Student: A tryptophan on a β-strand marks this site on the target, a Rieske (2Fe-2S) protein from Rubrobacter. The binder is a nanobody, numbered sequentially rather than by an antibody scheme.

Target: MISPYKPDVQVYPDPAPKVKERNRWHFVCRLEEVPEGGMRPFKVGGRRIVVARVGGKLRAVANTCPHEAARMSDGKVERMWHGDRVGEHYQRERCVIVCPWHNFEFDLDTGGSVSEPERMRLKTYPVEVLNGEVLVLV

Starting nanobody: QVQLQESGGGLVQPGGSLRLSCAASGTLSDIDVLGWYRQAPGKERELVASIDSDGEALYAESVEGRFTISRDNVKNTLYLQMNSLKPEDTAMYYCRDITWISWGQGTQVTVSS

Co-folded model of the target and the binder:
């Protein structure tokens, strides 16, 4: 388990890589600091985001639930399986982040709410791993 | 919406070179950050290089010094110059706007003797 949530300080671990000097990507942490099934909140360029790792893949979304502003990093992430096509796949993986207050589920790839995708979205942010470092584009 | 089409892949011997191209259907300069990704068999797609609108590039350590990403806004094309190719560089290569969800068909690069 990585360290408890830190509200605003993970942007500058020492020694910090110089990502901003090279590109618009922002370094947030080392890959190992986001364990499988885990989430870490960051403040990047004045935005509150959460980085989640599900199925080995990182995703980054806004850390504020659009319903009543709950902190999404206090919730959970889940893999959802559903089948939708005869003869192709019995299941199609969908990864969601679940709001801790009212259990609204948001697709980690699109940001859309599972129940009300046209009315509620989390903003998504590109996230990549480069040289063992997690980088987010805001 | 700008569409991006990869080309320039092929079969090459170790130590050889290839230049990949990514032709844009719209205005390439409207895209803030572009990237080249690759996917080797059995592996996840990974970012290989990115370039922003100011021309600043970022590279994976495994390709730094060997690959060069560039954009030509006059020709409306993104490039990846790949030198000193190794068998480990064998993969399907994709270009895209970093902010997009969808992927193109890619272009295959195979490095073998």
């Amino acid at each position: 388990m990585i360290s408890p949530y830190k509200p605003d300080v993970q942007v500058y671990p020492d020694p910090a890589p110089k990502v901003k000097e090279r590109n618009r990507w922002h370094f947030v942490c080392r890959l190992e600091e986001v364990p499988e099934g885990g989430m870490r909140p960051f403040k990047v360029g004045g935005r509150r985001i959460v980085v989640a790792r599900v199925g080995g893949k990182l995703r980054a979304v806004a850390n504020t639930c659009p319903h009543e502003a709950a902190r999404m990093s206090d919730g959970k992430v889940e893999r959802m399986w559903h089948g939708d096509r005869v003869g192709e796949h019995y299941q199609r993986e969908r990864c969601v982040i679940v709001c801790p207050w009212h259990n609204f589920e948001f697709d980690l790839d699109t940001g859309g709410s599972v129940s009300e995708p046209e009315r509620m979205r989390l903003k998504t942010y590109p996230v990549e791993v480069l040289n063992g470092e997690v980088l987010v584009l805001v | 919406q700008v569409q991006l089409q990869e080309s320039g892949g092929g079969l090459v011997q170790p130590g050889g070179s290839l230049r990949l191209s990514c032709a844009a259907s719209g205005t390439l300069s409207d895209i803030d950050v572009l990237g080249w990704y690759r996917q080797a068999p059995g592996k996840e797609r990974e970012l290989v290089a990115s370039i922003d609108s100011d021309g600043e590039a970022l590279y994976a350590e495994s390709v730094e010094g060997r690959f060069t990403i560039s954009r030509d806004n006059v020709k409306n094309t993104l490039y990846l110059q790949m030198n000193s190719l190794k068998p480990e560089d064998t993969a399907m290569y994709y270009c895209r706007d970093i902010t997009w969800i969808s992927w193109g068909q890619g272009t295959q690069v195979t490095v073998s003797s």

Tutor: Every structure and binding effect here is computed, not measured. That tryptophan is the target's W25. Each trial makes replacements in the best nanobody so far, the incumbent.

Student: The first trial pairs D52F with A57T in CDR2. Both old residues graze target N23, and D52 also grazes R24. Is the variant predicted to improve on the incumbent?

Tutor: No, it is a step backward. No reliable pose emerges, so contacts cannot show which replacement is responsible.

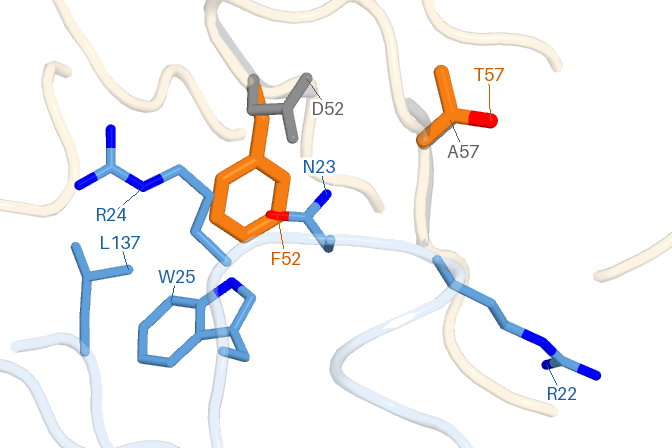
D52F and A57T overlaid on the incumbent's pose, with old side chains gray, new ones orange, and target residues, including N23 and R24, blue. These views use one predicted model apiece and draw its polar contacts as dashes; the discussion ignores those that don't recur across predictions.

Student: L58 in CDR2 rests against target N23, W25 and L130. In the model, does L58W tighten or loosen the complex?

Tutor: It loosens it greatly, leaving no dependable pose. Tryptophan's double ring may be too large for the space.

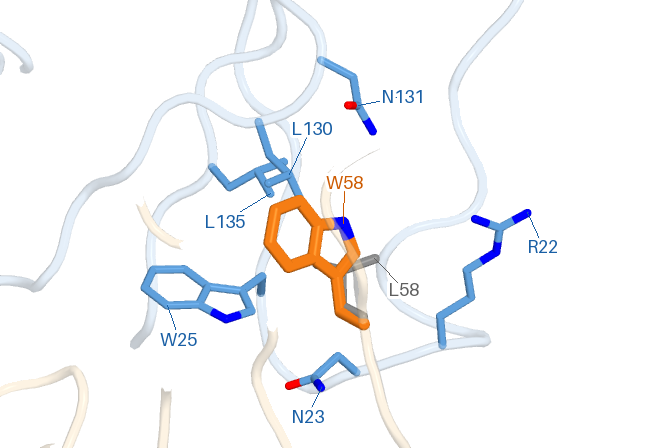
L58W overlaid on the incumbent's pose, near target N23, W25 and L130.

Student: V33 in CDR1 sits against target L137. Predict the effect of V33F on complex formation.

Tutor: It is predicted to be disfavoured. The binder's placement becomes uncertain, perhaps because a phenyl ring crowds a spot suited to valine.

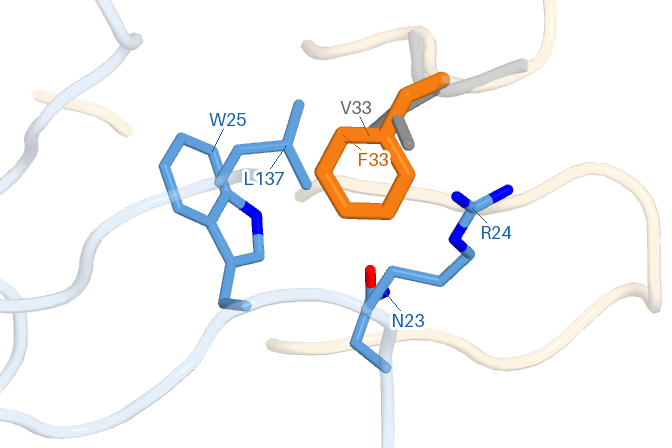
V33F overlaid on the incumbent's pose, near target N23 and L137.

Student: D32 in CDR1 forms a salt bridge with target R24, and L58 covers target N23, W25 and L130. Which way, if any, would D32L with L58A move binding?

Tutor: Downward, in the prediction, with no clear pose. Losing the charge or shrinking the hydrophobic contact could each be the cause.

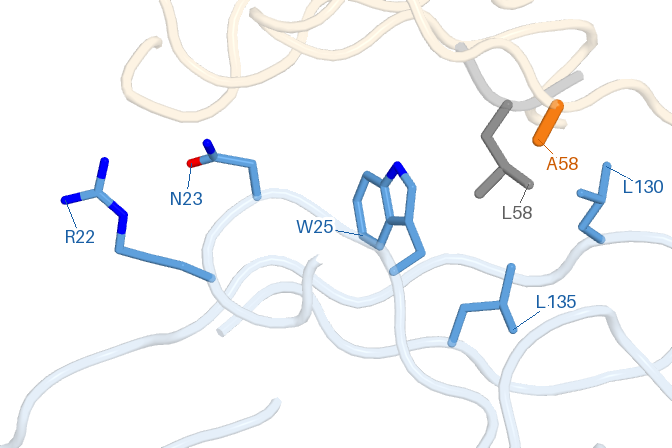
L58A with target N23, W25 and L130.

Student: At those same positions, would D32Q with L58F bind more weakly than the incumbent, or more strongly?

Tutor: Probably neither; they are predicted to be roughly equal. The pose shifts: Q32 hydrogen-bonds to target N23, and F58 lies against target W25, L130 and L135. Binder V33 reaches target N23 and binder D54 pairs with target K20, while binder E61 loses its backbone hydrogen bond to target N131. Gains may offset losses, and the incumbent stays.

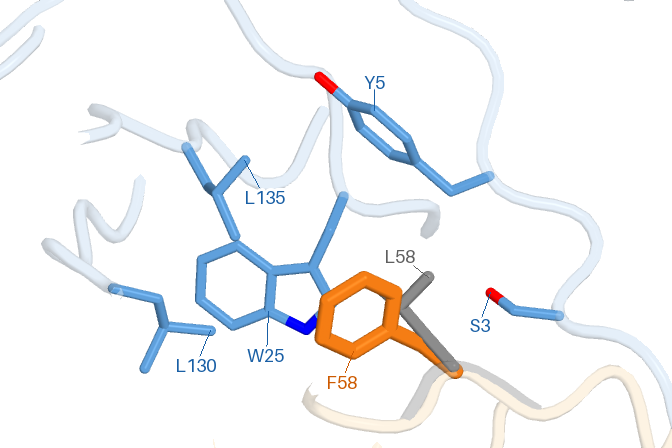
L58F near target W25, L130 and L135, with the old binder overlaid on the new pose.

Student: In CDR3, I98 presses on target W25 and L137, while T99 skims target P126 and L137. Is I98K with T99M a predicted improvement?

Tutor: No, a step backward, without a trustworthy pose. Lysine's charge may suit that hydrophobic patch poorly, though T99M could contribute.

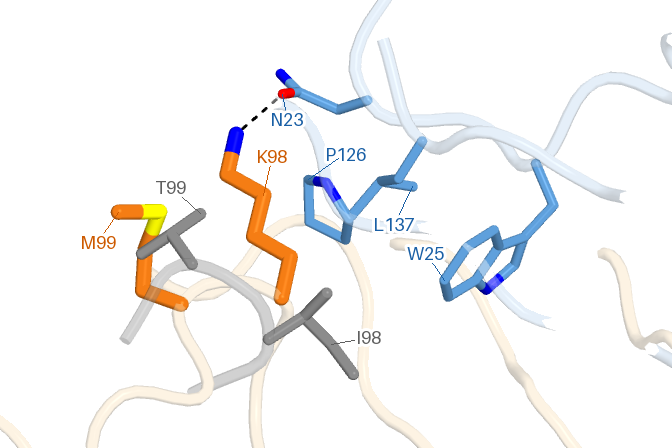
I98K and T99M with target W25, P126 and L137.

Student: Does D32E, at the salt bridge to target R24, tighten or loosen the modelled complex?

Tutor: Neither; it is about unchanged, so D32 stays. E32 leans on target N23 instead, suggesting that this salt bridge is dispensable.

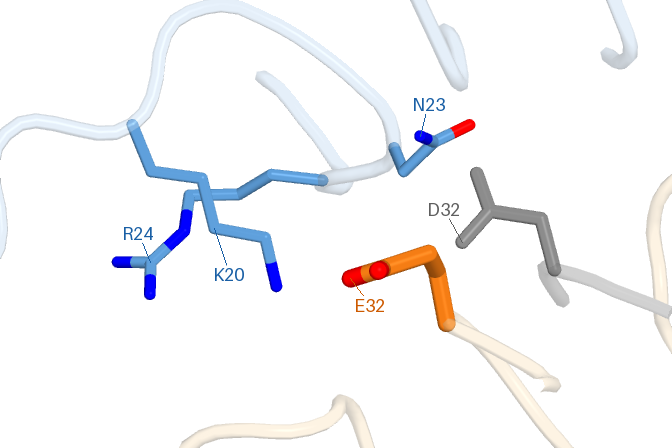
D32E with target K20, N23 and R24.

Student: S50 in CDR2 hydrogen-bonds to target N23 and W25, and R96 in CDR3 just reaches target E128. Predict the outcome of S50M with R96Y.

Tutor: Complex formation is predicted to be strongly disfavoured, and no pose is convincing. Methionine lacks serine's hydroxyl and tyrosine lacks arginine's charge; either loss might matter.

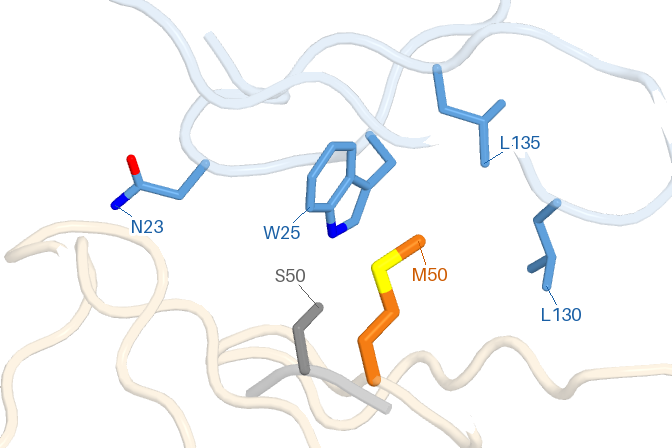
S50M with target N23, W25, L130 and L135.

Student: Next to L58, with its contacts to target N23, W25 and L130, binder Y59 brushes target L130 and N131. Which way would L58I with Y59T move binding?

Tutor: Downward, as computed, with the pose unresolved. Isoleucine branches closer to the backbone and may fit less well, but the two replacements are not separated here.

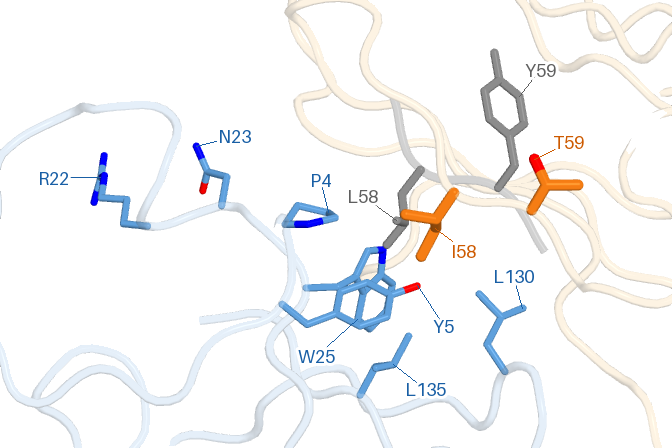
L58I and Y59T with target N23, W25 and L130.

Student: L58 and I98 both contact target W25. Would L58Y with I98F bind more weakly or more strongly?

Tutor: Much more weakly, the model predicts, and it finds no secure placement. Added aromatic bulk at either position could crowd the tryptophan.

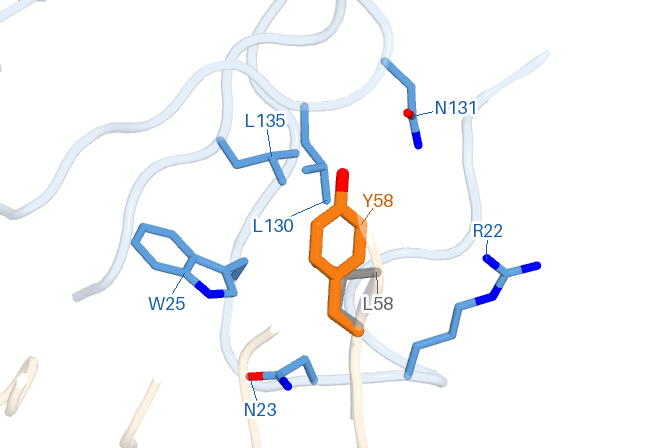
L58Y overlaid on the incumbent's pose, near target W25 and L130.

Student: D52 has only glancing contact with target N23 and R24, as T99 does with target P126 and L137. Is D52H with T99I predicted to improve on the incumbent?

Tutor: Yes, a large improvement, and it becomes the incumbent. H52 hydrogen-bonds to the backbone of target R22 and lies against R24, while I99 only skims target N23, P126 and L137. Target N23 gains a hydrogen bond from binder D32 and contact with binder V33, and binder E56 forms a salt bridge with target R24. Histidine's polar ring plausibly suits this stretch of the target, but the credit belongs to the pair.

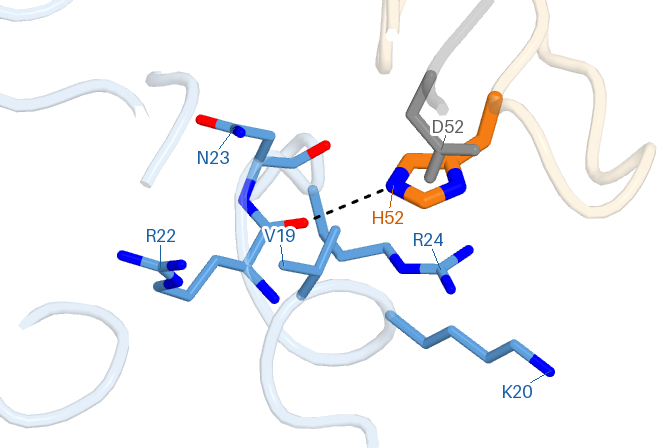
D52H with target R22, N23 and R24.

Student: I101 in CDR3 makes no lasting contact with the target. Does I101D tighten or loosen the modelled complex?

Tutor: It tightens it, and is carried forward. D101 makes no lasting contact either, but binder R96 gains a salt bridge with target E128, while binder I98 slips off target L137. The effect seems indirect; perhaps the aspartate helps orient R96.

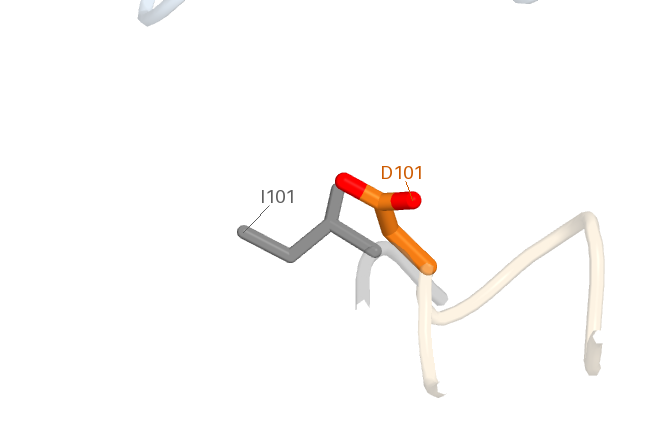
I101D, with no target residue near enough to draw.

Student: Y59 brushes target L130 and N131, and I99 now sits against target N23 and L137. Predict the outcome of Y59T with I99V.

Tutor: Complex formation is predicted to be about the same, so neither is kept. T59 grazes target L130, and V99 holds on to target N23 alone. The lost contacts seem to count for little.

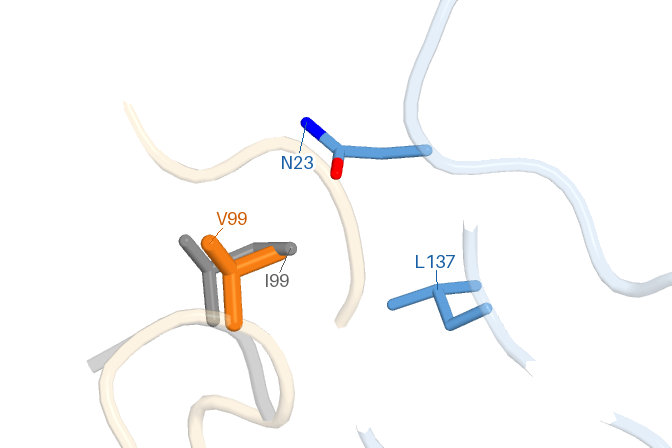
I99V with target N23 and L137.

Student: V33 now nestles against target N23 and L137. In what direction would V33T move binding?

Tutor: Sharply downward, in the prediction. T33 keeps target L137 but loses N23, and binder H52 loses its hydrogen bond to target R22. Binder D32 gains a bond to the backbone of target N23, and binder D54 a salt bridge with target R22, apparently without compensating. Threonine is about valine's size, so polarity is the likely problem.

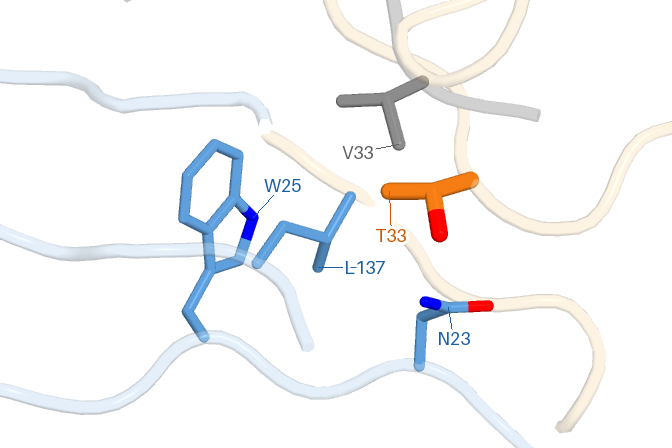
V33T with target N23, W25 and L137.

Student: S50 hydrogen-bonds to target W25. Would S50D bind more weakly than the incumbent, or more strongly?

Tutor: It is expected to be far weaker, and has no credible pose. A carboxylate is probably costly to bury beside the tryptophan, and like methionine it takes more room than serine.

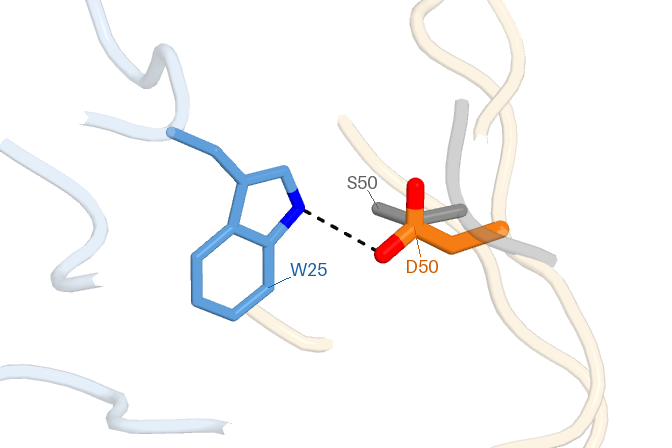
S50D with target W25.

Student: I98 rests on target W25 and P126. Is I98V a predicted improvement?

Tutor: No, roughly equal, so isoleucine stays. V98 contacts target W25, P126 and L137, and binder Y59 gains a backbone hydrogen bond to target N131. A smaller aliphatic side chain appears sufficient.

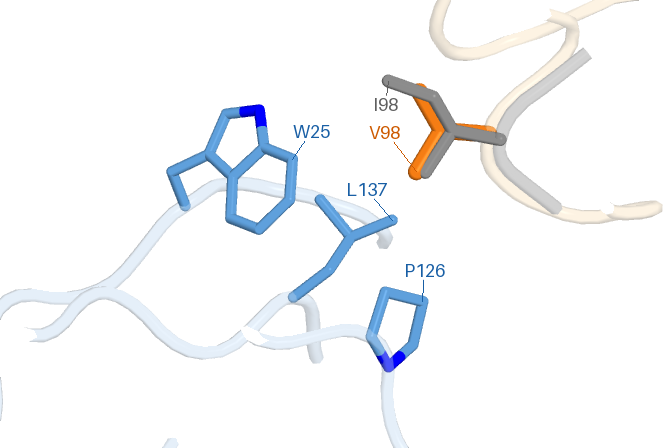
I98V with target W25, P126 and L137.

Student: R96 has its salt bridge with target E128. In the model, does R96Q tighten or loosen the complex?

Tutor: It loosens it greatly. Q96 has no persistent target contact, which suggests that the charge pairing matters.

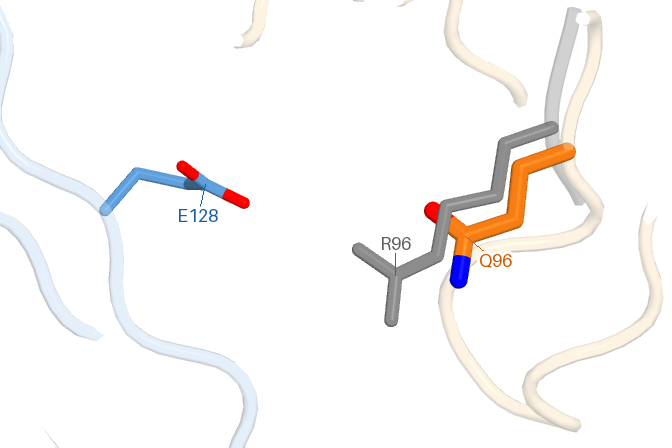
R96Q with target E128.

Student: Which design comes out best overall?

Tutor: The one carrying D52H, T99I and I101D. It is predicted to be far better than the start, with moderate confidence in its interface.

Its sequence: QVQLQESGGGLVQPGGSLRLSCAASGTLSDIDVLGWYRQAPGKERELVASIHSDGEALYAESVEGRFTISRDNVKNTLYLQMNSLKPEDTAMYYCRDIIWDSWGQGTQVTVSS

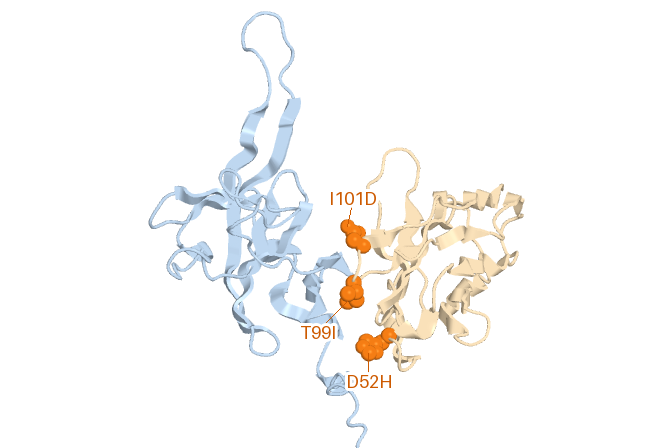
The whole final complex, target pale blue and binder pale orange, with the side chains from D52H, T99I and I101D as orange spheres.

Student: What does this target want from a binder?

Tutor: Around target W25, P126, L130 and L137, the predictions favour modest aliphatic side chains: binder V33, L58, and isoleucine or valine at 98 and 99. Small, neutral S50 supplies the binder's hydrogen bond to the tryptophan.

Along target R22 to R24, they favour polar partners. Binder H52, introduced together with I99, bonds to the backbone, while binder D54 and E56 pair with R24. Binder position 32 seems to tolerate other polar residues. Target E128 is best met by binder R96, apparently helped by D101. Framework Y37 and L47 also contact target E128, and framework E61 meets target N131, though no trial tests these three.

The predictions argue against a large ring or a hydroxyl at binder position 33, aspartate at 50, tryptophan at 58, and losing the positive charge at 96. Lysine and phenylalanine at 98 also look unpromising, although each is tried only alongside another replacement.